A minibinder for an S-adenosyl-L-methionine-dependent methyltransferase

The target, an S-adenosyl-L-methionine-dependent methyltransferase: MNVTNEINKILNIKDSYQAPQKIMDILCGDRDKRDEVFKQFLELFKYDVTFDWFHEYFQDEHADRKKKKQDFTPQSISKLLSSMVSDEDGTYYEPAAGTGGILIQKWNDDRMKHSPFEYMPSFYFYAAEELSDRTIPFLLFNMLIRGMNGLVVQCDVLTREAYGAWFIQNDDNDHFHFSSLNKLPPNEMIERELNVTFVEDNYLDIMQTTEWPEWLGDVNECIPS

The starting minibinder, 63 residues long: METYQEIVDDSAALVQQWLDLMTEKEAVSYVSFSVARYGQSLGADFDEDDHADDLTEKLDELS

A model of the two together, with the target as the first chain:
Amino acid sequence: MNVTNEINKILNIKDSYQAPQKIMDILCGDRDKRDEVFKQFLELFKYDVTFDWFHEYFQDEHADRKKKKQDFTPQSISKLLSSMVSDEDGTYYEPAAGTGGILIQKWNDDRMKHSPFEYMPSFYFYAAEELSDRTIPFLLFNMLIRGMNGLVVQCDVLTREAYGAWFIQNDDNDHFHFSSLNKLPPNEMIERELNVTFVEDNYLDIMQTTEWPEWLGDVNECIPS
Amino acid sequence: METYQEIVDDSAALVQQWLDLMTEKEAVSYVSFSVARYGQSLGADFDEDDHADDLTEKLDELS
């Protein structure tokens, strides 16, 4: 079975080059249709959420245009690096996260510290930064399908120039429910909190959560609606 | 320490929490994978497919 062809079939695309935009459209669209896509991915990968399913797929997407020599970290290396970056207070930060291979290994290590009957997503918070507009949709997909609580910033890690930011929340605080995707406004309060400067932000202004956390309560005061 | 039957009972309760999101087959698959991987991380020899079968049987009893 060709995994790339199966992914393209689920996404209803002919060429993996189309995947970043199609994934972004799915994540920002109808919640029920998004969740059906998530369920099809879970079934395709036999519910093995312990690794980044897009690692090989993303490399295939670049194969025909220009051979990309710089790969994302393989799963075995991602697991090693995850064990070396320890965070005992339940917060994890990763600059240049790519599609989230290392982040997924850290998340899996964290949840395996607990039995499946005791683990709650609220124990952990995952913050990631990534510059590539073609990579961000995969990173978001990976975090949402796994029910993470987190923050994603599309930015240059060094210059701190940003192009978008999202808050990801497991609204039900339930290991097997999918997270809500919530766009953060590109205003001065968010720039200060994230230590970034928004150069451009053309993403849809979506909010899938009904319970905005108190520590983010002031983030929307700077947006006239 | 939980007995195996207690694990099956707890897994069935977990599946029932998800039935508003996914089908029983989908929930059984995800729960059985998660429980088996956790058991393996502790050195237990849980067979994922056997647990999924036991879980399905338990859920049939509850319906």
């Amino acid at each position: 079975m060709n995994v790339t062809n199966e992914i393209n079939k689920i996404l209803n695309i002919k060429d993996s080059y189309q995947a970043p935009q199609k994934i972004m459209d799915i994540l920002c669209g109808d919640r029920d249709k998004r969740d059906e896509v998530f369920k099809q991915f879970l079934e395709l990968f036999k519910y093995d959420v312990t690794f980044d399913w897009f690692h090989e797929y993303f490399q295939d997407e670049h194969a025909d245009r220009k051979k990309k020599k710089q790969d994302f970290t393989p799963q075995s290396i991602s697991k090693l690096l995850s064990s070396m970056v320890s965070d005992e207070d339940g917060t994890y930060y990763e600059p240049a996260a790519g599609t989230g291979g290392i982040l997924i290994q850290k998340w899996n290590d964290d949840r395996m510290k607990h039995s499946p009957f005791e683990y709650m997503p609220s124990f952990y918070f995952y913050a990631a930064e990534e510059l590539s507009d073609r990579t961000i949709p995969f990173l978001l997909f990976n975090m949402l399908i796994r029910g993470m609580n987190g923050l994603v910033v599309q930015c240059d890690v060094l210059t701190r120039e940003a192009y978008g930011a999202w808050f990801i929340q497991n609204d039900d605080n339930d290991h097997f429910h999918f997270s809500s995707l919530n766009k953060l406004p590109p205003n001065e309060m968010i720039e200060r909190e994230l230590n970034v400067t928004f150069v451009e932000d053309n993403y849809l202004d979506i909010m899938q959560t009904t319970e905005w956390p108190e520590w983010l309560g002031d983030v929307n005061e700077c947006i006239p609606s | 320490m939980e007995t195996y039957q207690e694990i099956v009972d707890d897994s069935a309760a977990l599946v029932q929490q998800w039935l508003d999101l996914m089908t029983e087959k989908e929930a059984v698959s995800y729960v059985s994978f998660s429980v088996a991987r956790y058991g393996q991380s502790l050195g237990a020899d849980f067979d994922e497919d056997d647990h999924a079968d036991d879980l399905t049987e338990k859920l049939d009893e509850l319906s």

The site combined helices and loops of the target. The binder's first helix laid D10 and L14 against target F117, while L14, W18 and L21 met the target loop bearing D174, F176, H177 and F178. The second helix ran from target L42 and Y47, past D48, to the stretch from M112 to F117. All structures and effects described here come from a prediction model, and real binding may differ.

The first mutant, W18D, gave a predicted gain. The tryptophan, in the first helix, had rested on target F176 and formed a hydrogen bond with D174. The aspartate bonded to target H177 instead, which may have outweighed the cost of bringing a negative charge near D174. This mutant became the current lead.

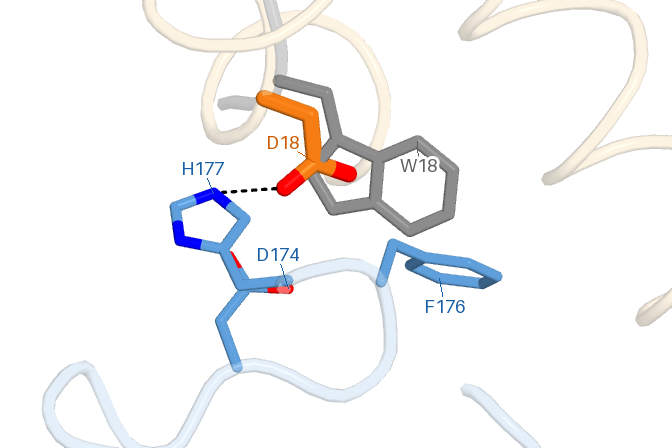
W18D, with the old side chain in gray, the new one in orange, and target D174, F176 and H177 in blue. These views use one predicted model apiece and draw its polar contacts as dashes; the discussion ignores those that don't recur across predictions.

E26W/V35I/Y38N, all in the second helix, produced a large predicted loss. In the current lead, E26 formed a salt bridge with target K39, V35 touched target P116 and F117, and Y38 lay along target M112, H114, S115 and P116. The mutant could not be placed reliably on the target. Losing a charge pair and a broad aromatic surface could account for this, but no single change could be blamed.

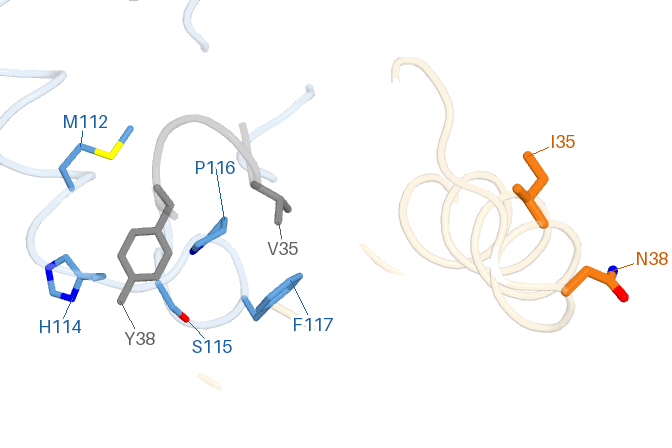
Y38N and V35I overlaid on the earlier pose, near target M112, H114, S115, P116 and F117.

With R37Y, the design was much less likely to bind, by the model. The arginine, in the second helix, had paired with target D48, a salt bridge that neutral tyrosine could not make. No dependable binding mode emerged, suggesting that the ring found no adequate substitute in this sequence.

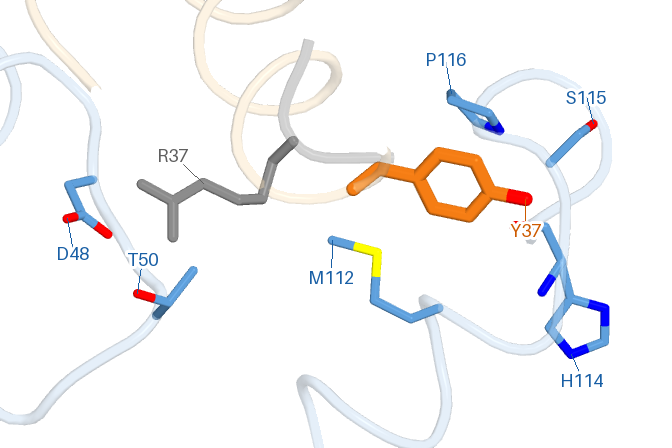
R37Y among target D48, T50, M112 and the H114 to P116 segment.

The predicted effect of S34L was strongly negative. The small serine of the second helix had sat against target F176, and with leucine the binder's position became uncertain. Although leucine often suits an aromatic neighbor, there was probably too little room for it here.

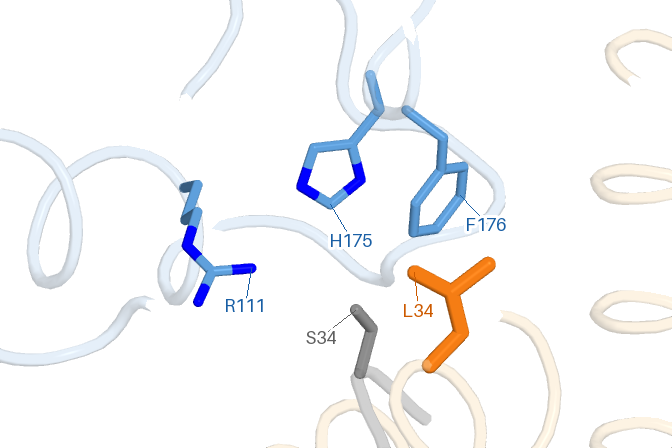
S34L overlaid on the earlier pose, beside target R111, H175 and F176.

M22F brought a large predicted gain. From the loop between the first and second helices, methionine had only grazed target K39, F176 and F178. Phenylalanine settled against target K39, L42 and F178, its rigid ring presumably filling this largely nonpolar patch better than the flexible methionine had. The change joined W18D in the current lead.

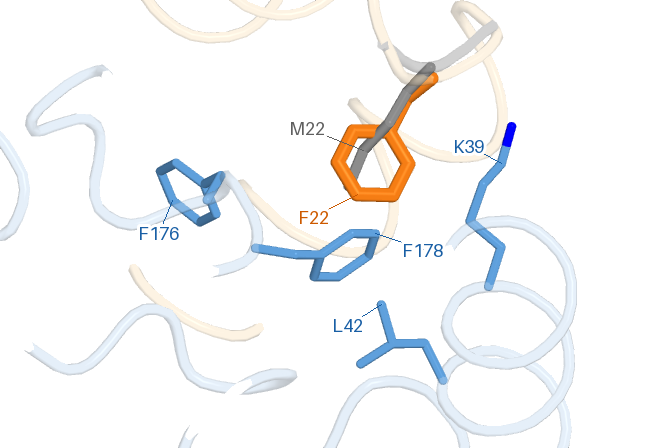
M22F with target K39, L42, F176 and F178.

D10K left the prediction essentially unchanged. Both residues leaned from the first helix onto target F117, so the sign of the charge seemed to matter little there. A contact between binder E2 and target F117 disappeared without evident cost. The current lead was kept.

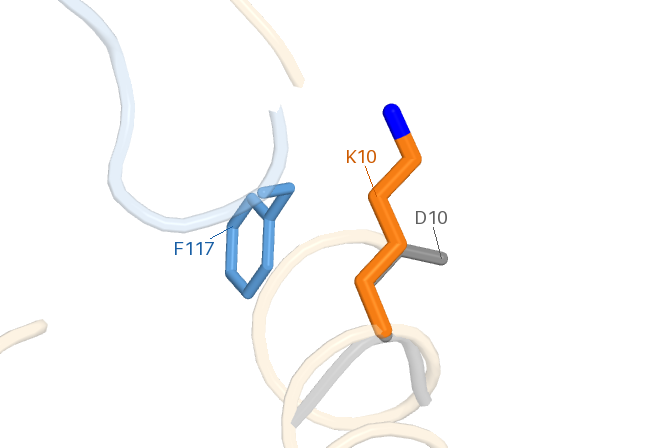
D10K next to target F117.

F22Q/E26M/S41F made binding far less likely, by the model. It removed the loop phenylalanine that lay against target K39, L42 and F178, along with the glutamate that paired with K39. It also put a bulky ring in the second helix where serine had just brushed target M112. The modelled complex was unreliable, and any of these changes might have contributed.

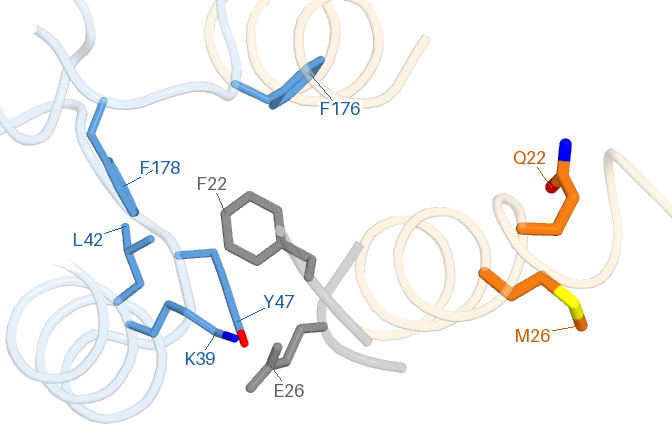
E26M and F22Q overlaid on the earlier pose, with target K39, L42, Y47, F176 and F178.

A large predicted loss followed Y30I. The tyrosine had reached from the second helix across target L42, Y47, V49 and F176, whereas isoleucine kept only Y47 and F176. Elsewhere, binder D18 lost its hydrogen bond to target H177, and binder S34 and E2 parted from target F176 and F117, respectively. The shorter, branched side chain apparently left the hydrophobic patch underfilled and disturbed the wider fit.

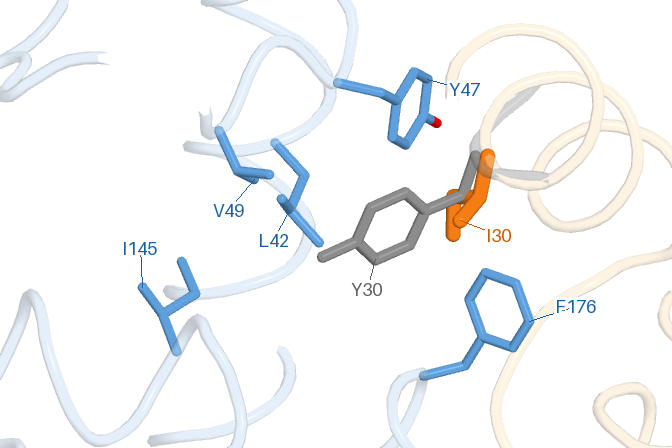
Y30I amid target L42, Y47, V49, I145 and F176.

For S41V, the predicted effect was sharply negative. The serine had made only glancing contact with target M112, yet the mutant had no trustworthy placement. The contacts did not explain so large an effect.

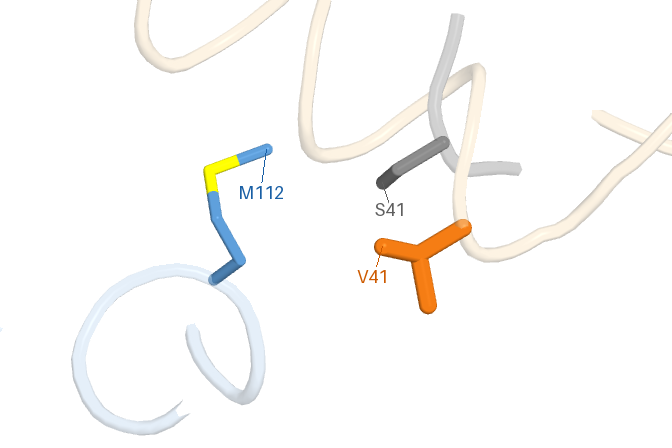
S41V beside target M112.

E26D led to a large predicted loss. Aspartate kept the charge but, being one methylene shorter, gave up the salt bridge to target K39. It formed a hydrogen bond with target Y47 and lay near the like charge of target E43. The position therefore seemed to need reach as well as a negative charge.

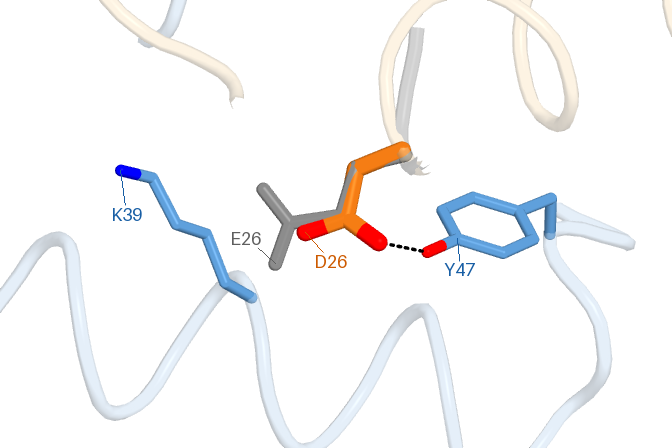
E26D with target K39 and Y47.

The mutant E2L/D10K/R37Y was, by the model, much less likely to bind. Binder E2 and D10 had both touched target F117, and R37 had supplied the salt bridge to target D48. The new arrangement was too uncertain to read. The earlier single mutants pointed to R37Y more than D10K, though E2L was never examined alone.

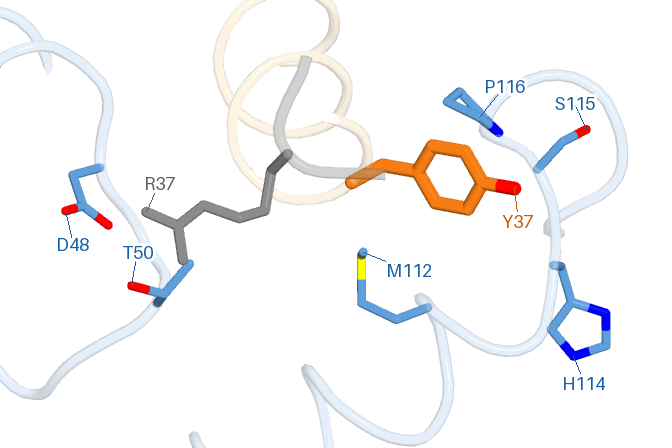
R37Y near target D48, T50, M112, H114, S115 and P116.

Q17Y was neutral in the prediction. Glutamine in the first helix had formed a hydrogen bond with target D174, which the tyrosine scarcely reached. That bond was probably worth little, as is common when water can take a partner's place. The change was not carried forward.

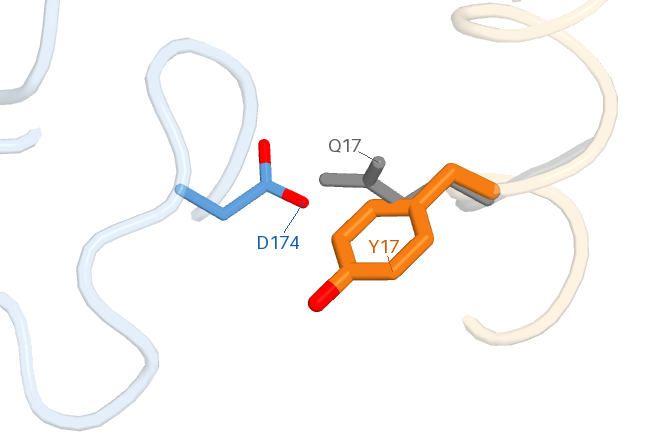
Q17Y next to target D174.

D10K/R37Y/G39Y yielded a predicted gain. K10 stayed on target F117, while binder E2 lost its contact there. Y37 traded the salt bridge with target D48 for packing against target T50 and M112 and a hydrogen bond to N108. Also in the second helix, Y39 lightly touched target F117, where glycine had made no lasting contact.

Since R37Y had fared badly both alone and with E2L/D10K, its value appeared to depend on context. Replacing a flexible glycine may have steadied the helix and helped seat Y37, but G39Y was not tested separately, so the gain belonged to the combination. All three changes entered the current lead.

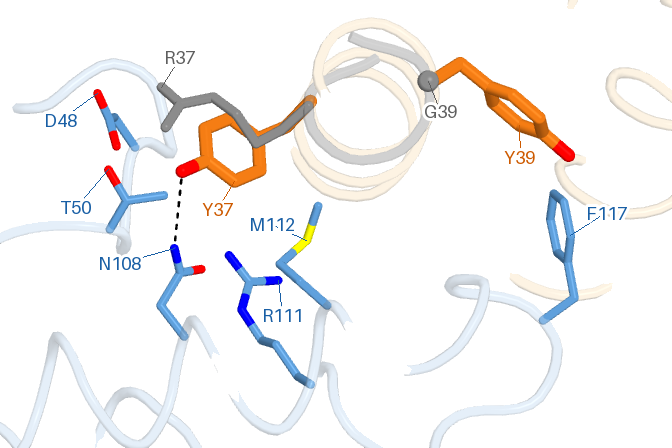
R37Y and G39Y with target D48, T50, N108, R111, M112 and F117.

Q5E made no appreciable predicted difference. Neither glutamine nor glutamate at this first-helix position kept in touch with the target, which probably explained the indifference to charge. The current lead stood.

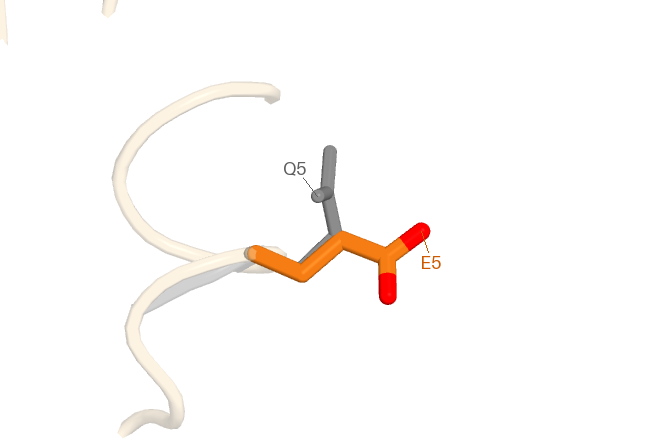
Q5E, with no target residue near enough to be drawn.

S29F had a strongly negative predicted effect. Serine in the second helix had fitted against target Y47, and the mutant could not be positioned with any certainty. As with leucine at binder position 34, a large side chain may have crowded a close approach to an aromatic ring.

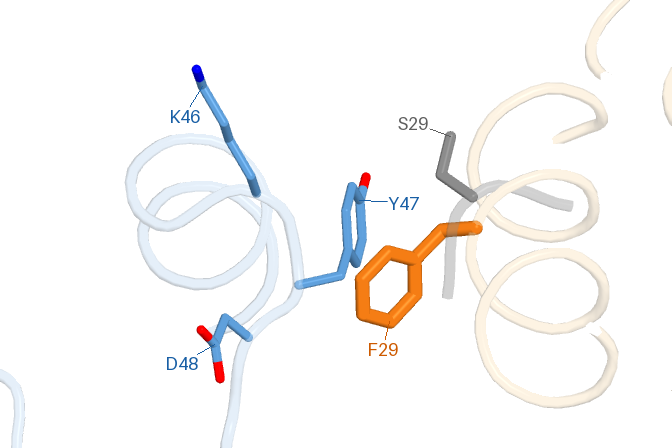
S29F overlaid on the earlier pose, beside target K46, Y47 and D48.

The best design overall carried D10K/W18D/M22F/R37Y/G39Y. Its interface was predicted with confidence, and by the model it was far more likely to bind than the starting design.

Its sequence: METYQEIVDKSAALVQQDLDLFTEKEAVSYVSFSVAYYYQSLGADFDEDDHADDLTEKLDELS

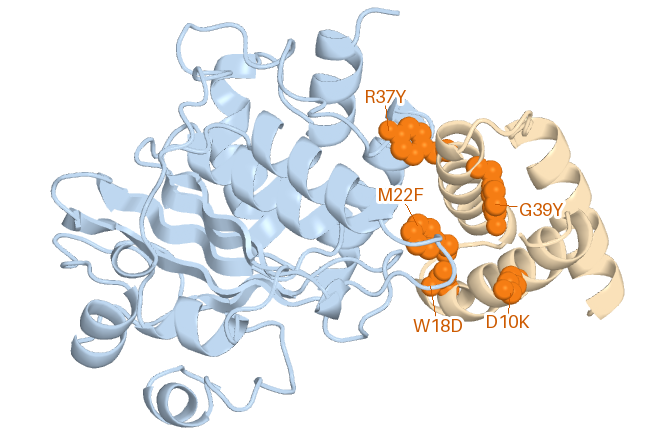
The whole final complex, with the target in pale blue, the binder in pale orange and the side chains that differ from the start as orange spheres.

Against this target, the predictions favored aromatic side chains at binder positions 22 and 30, covering the nonpolar surface around target L42, Y47, F176 and F178. They preferred glutamate at 26, long enough to reach target K39, and aspartate over tryptophan at 18, beside target H177. Binder L14, L21, F33, V35 and Y38 supplied further packing, although none was changed alone. Position 37 was served by arginine paired with target D48, or by tyrosine against target T50, N108 and M112, the latter only in the combination D10K/R37Y/G39Y. Binder positions 5, 10 and 17 tolerated the single changes tried. The predictions argued against shortening binder E26 or Y30, and against putting larger hydrophobic residues in place of the small serines at 29, 34 and 41.